Shaping a nanobody against a Streptomyces response regulator

The starting design was a 121-residue nanobody, modelled with all three CDR loops and part of its framework against a largely helical target. That target was a response regulator transcription factor from Streptomyces, or possibly one domain of it.

Target sequence: MRRTGELTPAERDVLCLLGAGLSNAEIADQLYLSAGTVKAHISRILTRTGCATRVQAAVLAHEAGLLTNRWALP

Starting nanobody: QVQLQESGGGLVQPGGSLRLSCAASGRIFSLDAMSWFRQAPGKEREFVATALWSGGLTFYADSVQGRFTVSRDNAKNTVYLQMNSLKPEDTAVYYCAIRVFVRGRRGPDYWGQGTQVTVSS

Modelled complex:
Amino acid sequence: MRRTGELTPAERDVLCLLGAGLSNAEIADQLYLSAGTVKAHISRILTRTGCATRVQAAVLAHEAGLLTNRWALP
Amino acid sequence: QVQLQESGGGLVQPGGSLRLSCAASGRIFSLDAMSWFRQAPGKEREFVATALWSGGLTFYADSVQGRFTVSRDNAKNTVYLQMNSLKPEDTAVYYCAIRVFVRGRRGPDYWGQGTQVTVSS
């Protein structure tokens, strides 16, 4: 299982965004992208990381220490 | 607040390369988005590329895919746009922008003043 030690930078970023609780629409807005583009990319990353759901990805992000309280700052 | 200063523009021949820089004042956090836009004379500003400050998640407009690359240097608080295989239609003023991440609402945008790129024989 390649959960944390072999994550690509893009995989790490997606896990961080999902762990921070952002929807596809919120991620798209942050990046100046359409929601469809974001959805396709996230789906590919979830498959690569072995996560079947966004909830599993968020749990993985927290367990791997990819998030800090700084992401929750207003 | 964040202030942005672009540099690296200039005159280059078709097929040539340039690297644009966007130096930021203030601290940039991993989920802040750094983006490049461009505006040619008489046209609307158009999206070129975007990345999270972390640098792993990046996206490009179809017209520049495979030719332009975004990168960053954390020590210099700077993001770069490497532009290769330049074409006359890439001629524009290039703008750097940052969208600050704010959970629960859209964060503010800050824009640089632009740098001119001219691709001509």
């Amino acid at each position: 299982m390649r959960r944390t030690g072999e994550l690509t930078p893009a995989e790490r970023d997606v896990l961080c965004l999902l762990g921070a609780g952002l929807s596809n629409a919120e991620i798209a807005d942050q990046l100046y992208l359409s929601a469809g583009t974001v959805k396709a990319h996230i789906s590919r990353i979830l498959t690569r990381t072995g996560c079947a759901t966004r909830v599993q990805a968020a749990v993985l992000a927290h367990e791997a220490g990819l998030l800090t309280n700084r992401w929750a700052l207003p | 607040q964040v202030q942005l200063q672009e540099s690296g523009g200039g005159l280059v021949q078709p097929g040539g390369s340039l690297r644009l820089s966007c130096a930021a004042s203030g601290r940039i956090f991993s989920l802040d988005a750094m983006s490049w836009f461009r505006q040619a004379p008489g046209k609307e500003r158009e999206f070129v590329a975007t990345a999270l400050w972390s640098g792993g998640l990046t996206f490009y407009a179809d017209s520049v895919q495979g030719r332009f690359t975004v990168s960053r240097d954390n020590a210099k608080n700077t993001v770069y746009l490497q532009m290769n295989s330049l074409k006359p239609e890439d001629t524009a003023v290039y703008y750097c922008a940052i969208r600050v991440f704010v959970r629960g609402r859209r964060g503010p945008d800050y824009w640089g003043q632009g740098t001119q790129v001219t691709v001509s024989s």

Residues are numbered sequentially along each chain, not by an antibody scheme. Every structure and binding change here is a computational prediction, not an observation.

The nanobody's CDR1 lay against target L17, Q30 and W71. CDR2 hydrogen-bonded to target D13 and reached across to L33, T37 and H41. CDR3 formed salt bridges with target D29, while the framework's F37 and F47 met target Y32. This design was the first baseline, the best design so far, from which a script made each variant.

Together, L31F, D32N and S35R in CDR1 rendered the binder much less potent in prediction. Binder L31 had touched target L17 and W71, D32 had grazed target Q30, and S35 had met target Y32. The variant could not be placed reliably, so its new contacts were unknown. Arginine may have been too large for the serine's space.

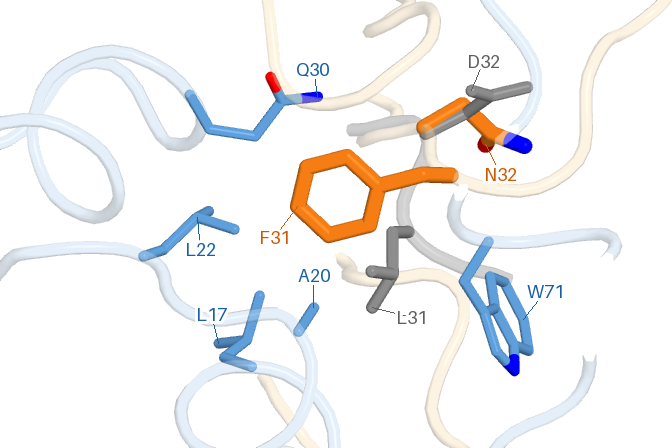
L31F and D32N overlaid on the baseline pose near target L17, Q30 and W71, with old side chains gray, new ones orange and target residues blue. Here and below, any dashes link polar atoms that lie close in one sampled model; the description keeps to bonds found in a majority of the models.

In silico, A33I, V100E and R106N lowered affinity sharply, and no dependable pose emerged. Binder A33 and V100 had sat by target Q30, and R106 had paired with target D29. Removing a positive charge and adding a negative one plausibly suited that acidic neighborhood poorly.

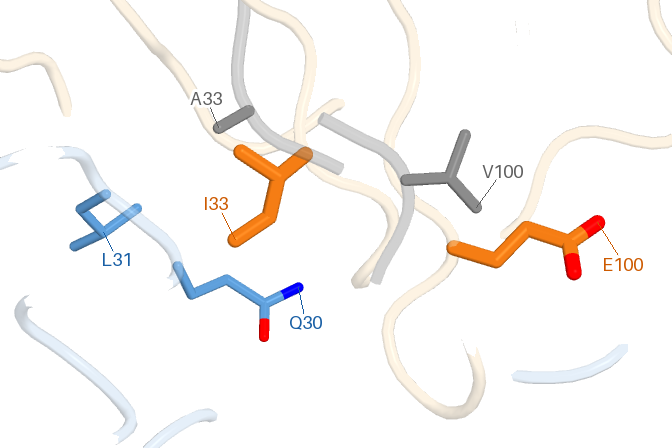
A33I and V100E beside target Q30 and L31.

The substitutions D32S, L57I and F59K were expected to lower affinity. In CDR2, L57 had covered target D13, V14 and L31, and F59 had rested on target L33, T37 and H41. Lysine would be a poor stand-in for a flat ring there, although the model was too uncertain to show it.

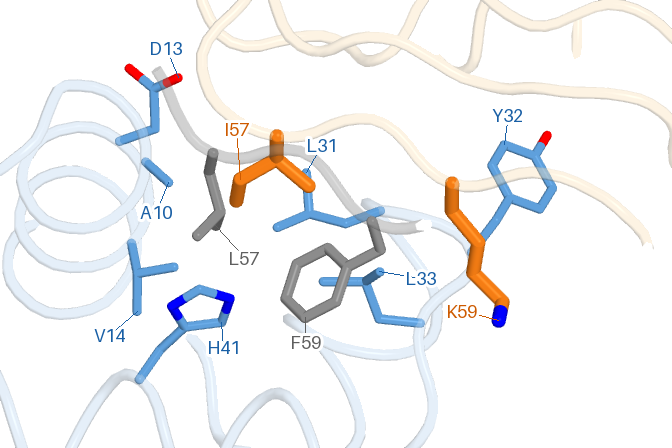
L57I and F59K near target D13, V14, L33 and H41.

In simulations, the L52W, G56Y and F101Y variant bound far less favorably than the baseline. Binder L52 and G56 had both adjoined target D13, and F101 had met target L22 and Q30. No trustworthy arrangement was found, perhaps because two large rings crowded CDR2.

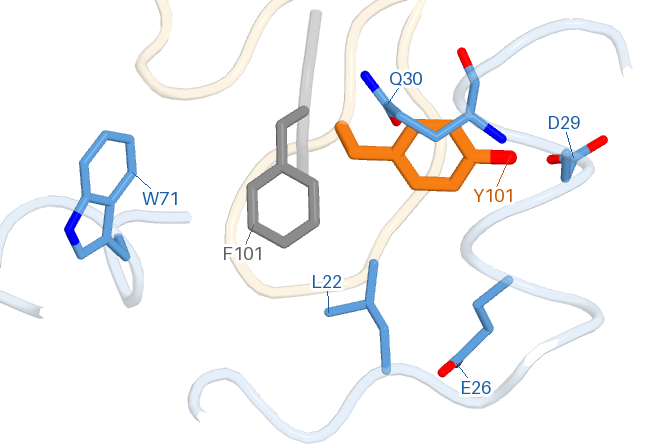
F101Y overlaid on the baseline pose near target L22 and Q30.

Consider L31F, F101I and R105G. Predicted affinity rose, and this variant became the baseline. The nanobody shifted: its F31 met target C16 and W71, and I101 traded target L22 for W71 while staying against Q30. R105 had made no lasting contact, whereas G105 hydrogen-bonded to target Q30 through its backbone. Binder W53 also engaged target D13 and C16, although A33, S35 and T50 lost contacts. Nonpolar side chains gathering around the target's tryptophan may explain the gain. L31F had also appeared in a much poorer variant, so it was no guarantee by itself.

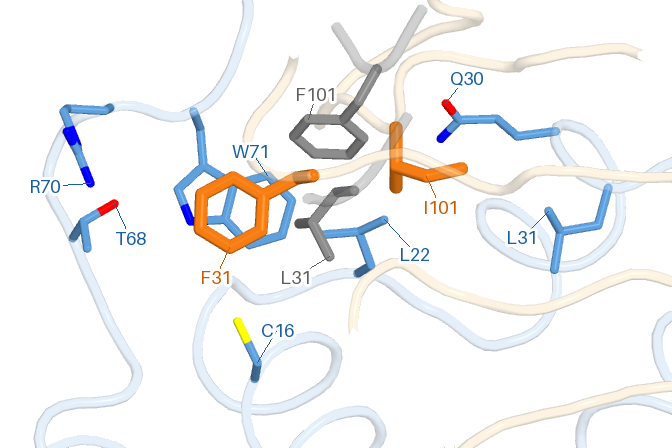
F101I and L31F among target C16, Q30 and W71.

S30K, L52F and R106G rendered the binder less potent in the model. The binder's previously idle position 30 now only brushed target T68, and F52 touched target L17 and L31 instead of D13. G106 gave up the salt bridge to target D29, and neighboring G105 lost its hydrogen bond. Those CDR3 losses may have outweighed the ring's new contacts.

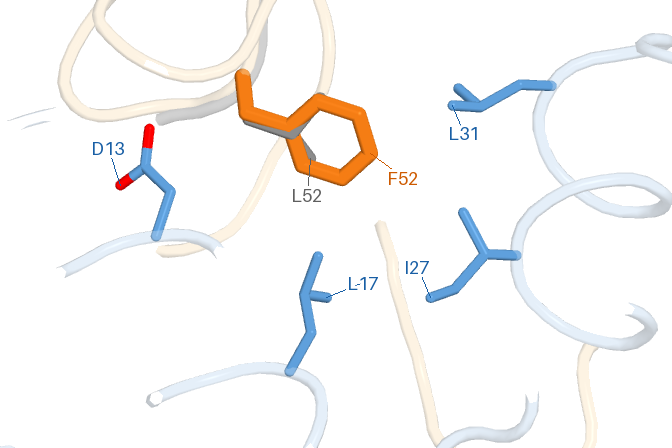
L52F near target D13, L17 and L31.

In silico, L52S, I101V and R106S reduced affinity greatly and left the pose unresolved. Each shortened a working side chain: L52 at target D13, I101 at target Q30 and W71, and R106 at target D29. Too little reach at several sites is a plausible cause.

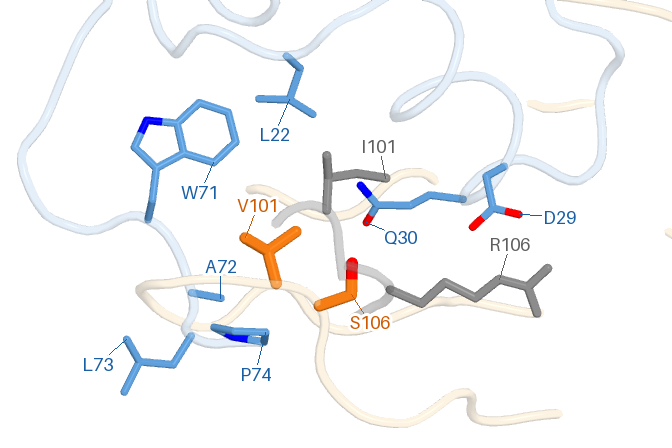
I101V and R106S overlaid on the baseline pose near target D29, Q30 and W71.

G56A, R99I and D109L were expected to raise affinity, and all three were carried into a new baseline. Binder R99 and D109 had hydrogen-bonded to target Y32, with R99 also bonding to the backbone of target Q30. Now I99 nestled against target L31 and Y32, and L109 against Y32. In CDR2, A56 firmed up glycine's faint contact with target P9 and A10. Binder F31, I101 and R103 gained contacts too, while CDR2 lost some hydrogen bonds. Burying a tyrosine ring under hydrocarbon may have been worth more than holding it with charged groups, which are costly to strip of water.

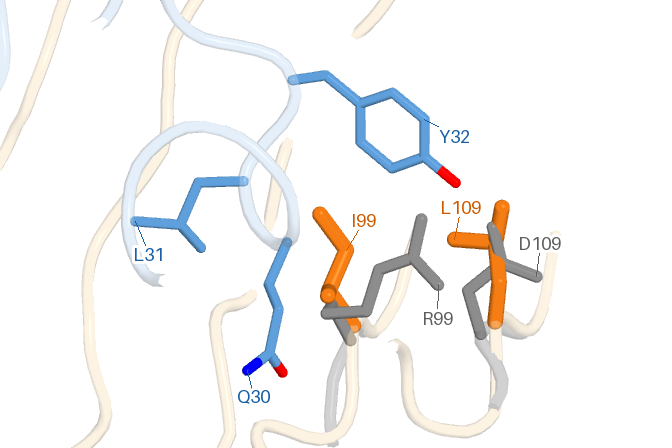
R99I and D109L beside target Q30, L31 and Y32.

In simulations, the I99R, R103Y and R106F variant bound much less favorably than this baseline. The pose moved, and binder R99 hydrogen-bonded to target Q30 instead of covering L31 and Y32. Y103 stayed on target W71 but swapped A20 for H62. F106 found target L22, E26, Q30 and L31 but abandoned D29. These new ring contacts apparently did not repay the lost salt bridge and nonpolar cover.

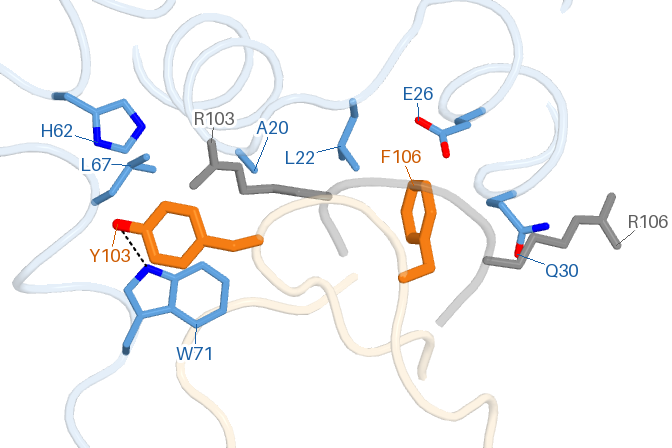
R106F and R103Y near target L22, E26, H62 and W71, with the earlier binder overlaid on the new pose.

With L57N, G104M and G105T, computed affinity was about the same, and the baseline stayed. Binder N57 exchanged leucine's contacts with target D13 and V14 for hydrogen bonds to D13, H41 and the backbone of A10. M104 merely skimmed target L22, and T105 kept the backbone bond to target Q30. The new bonds may have offset contacts lost by binder F31, I99 and R103.

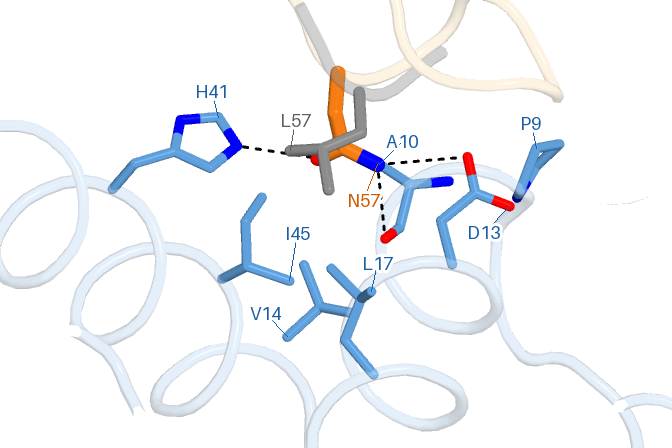
L57N among target A10, D13, V14 and H41.

F31E, I101N and R103Y were predicted to render the binder far less potent. All three original residues had touched target W71. No credible complex was obtained, but a carboxylate and an amide would be unlikely to cover that ring as well as phenylalanine and isoleucine had.

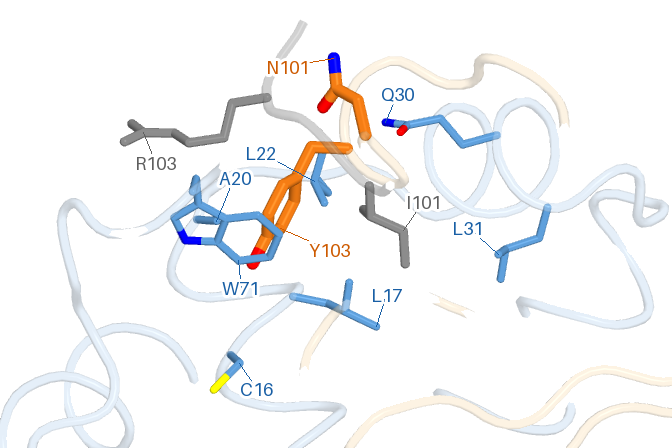
R103Y and I101N overlaid on the baseline pose near target A20, L31 and W71.

In silico, A56L, I101Q and G105E also cut affinity steeply, with no settled binding mode. Glutamine put a polar group where binder I101 had met target L31 and W71. Leucine may have overfilled A56's spot by target P9 and A10, and glutamate added charge at the backbone link to target Q30.

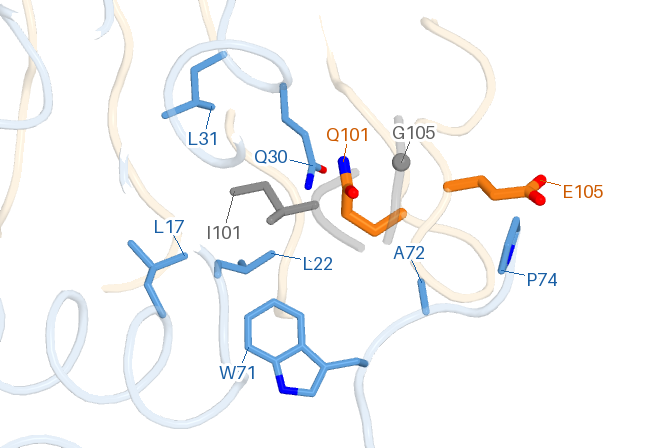
I101Q and G105E overlaid on the baseline pose near target Q30, L31 and W71.

S54H, L57K and I99F were expected to weaken binding greatly. Binder S54 had hydrogen-bonded to target D13, L57 had lain on D13 and V14, and I99 had covered target L31 and Y32. The replacements were all larger and may not have fitted, but the unreliable pose left the cause open.

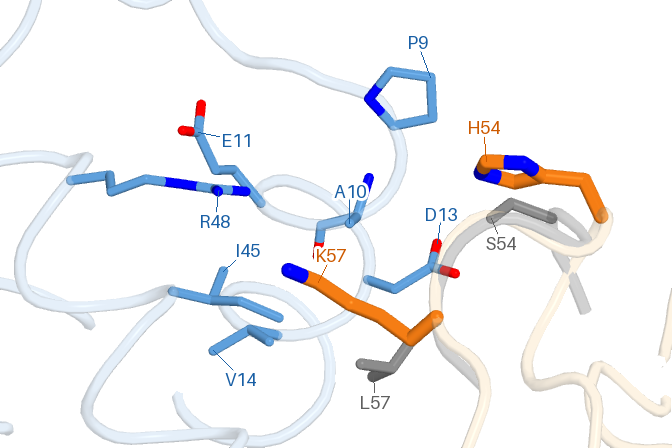
L57K and S54H overlaid on the baseline pose near target A10, D13 and V14.

In simulations, the F31L, I99R and I101F variant, which restored three starting residues, bound far less favorably. The nanobody shifted back toward its original contacts, with its L31 on target L17, R99 bonding to target D29, Q30 and Y32, and F101 on target L22 and Q30. Positions 31 and 101 both left target W71, and binder W53 left target D13. This suggests that the replaced trio had helped hold the better-predicted pose.

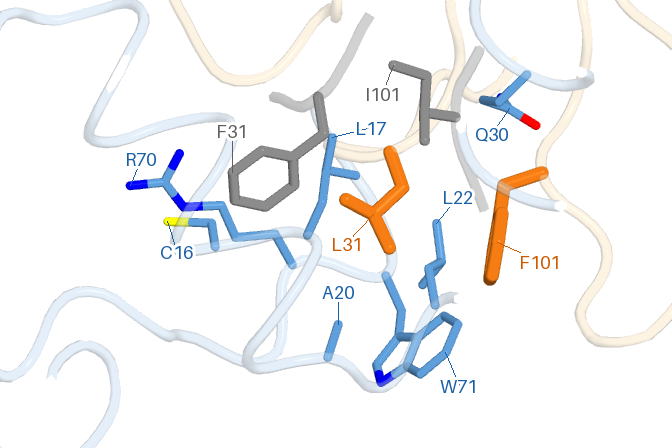
F31L and I101F near target L17, L22, Q30 and W71.

Consider F31L and I99R with P108Y. Predicted affinity fell relative to the baseline. Binder L31 touched target L67 and R70 but not W71, and R99 left target L31 and Y32 for Q30. Y108 reached target A72, where proline had made no stable contact, but that seemingly did not compensate.

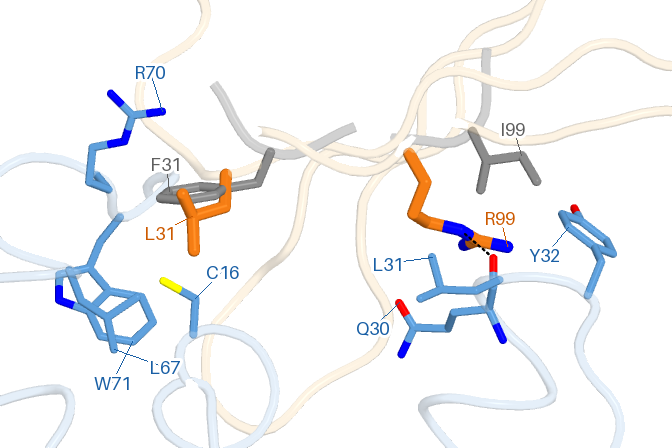
F31L and I99R near target Q30, Y32, R70 and W71.

L52Y, F59M and R106M rendered the binder much less potent in prediction, and its position could not be pinned down. Binder L52 had met target L31, F59 had spanned target L33, T37 and H41, and R106 had paired with target D29. Methionine offers neither a ring nor a charge, which may have mattered at those two sites.

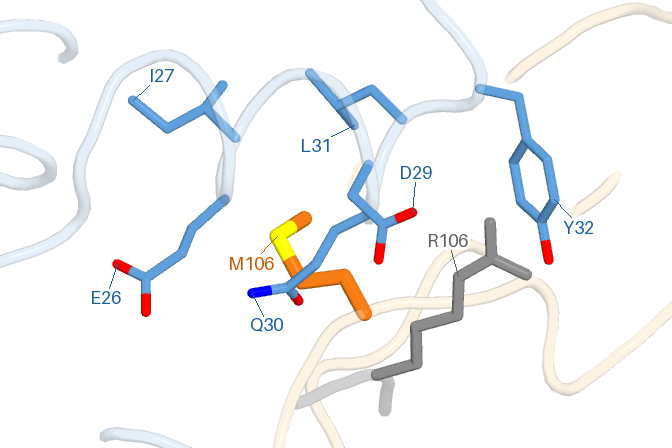
R106M overlaid on the baseline pose near target D29 and Y32.

The best design overall carried L31F, G56A, R99I, F101I, R105G and D109L. Its predicted binding was far better than the starting design's, although confidence in the modelled interface was only moderate.

Final nanobody: QVQLQESGGGLVQPGGSLRLSCAASGRIFSFDAMSWFRQAPGKEREFVATALWSGALTFYADSVQGRFTVSRDNAKNTVYLQMNSLKPEDTAVYYCAIIVIVRGGRGPLYWGQGTQVTVSS

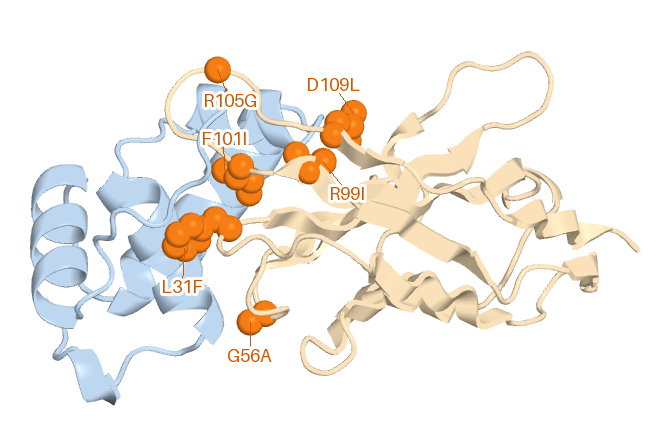
The whole final complex, with the target pale blue, the binder pale orange and side chains that differ from the start as orange spheres.

Because substitutions always came in threes, the lessons for single positions are inferences. The predictions favor nonpolar cover on the target's loops: binder F31 and I101 at target W71, I99 and I101 at target L31, and I99, L109 and F37 at target Y32. They also favor arginine at binder 106 to pair with target D29, and backbone hydrogen bonds from CDR3 to target Q30. In CDR2, they favor W53 and S54 bonding to target D13, leucine at 52, a small residue at 56, and the F59 ring over target L33, T37 and H41. Binder position 57 appeared to accept leucine or asparagine.

The predictions argue against polar residues at binder 31 and 101, a return to arginine at 99, and bulk at 56. Every variant that replaced binder L52, F59 or R106 was also predicted to bind less well than its baseline.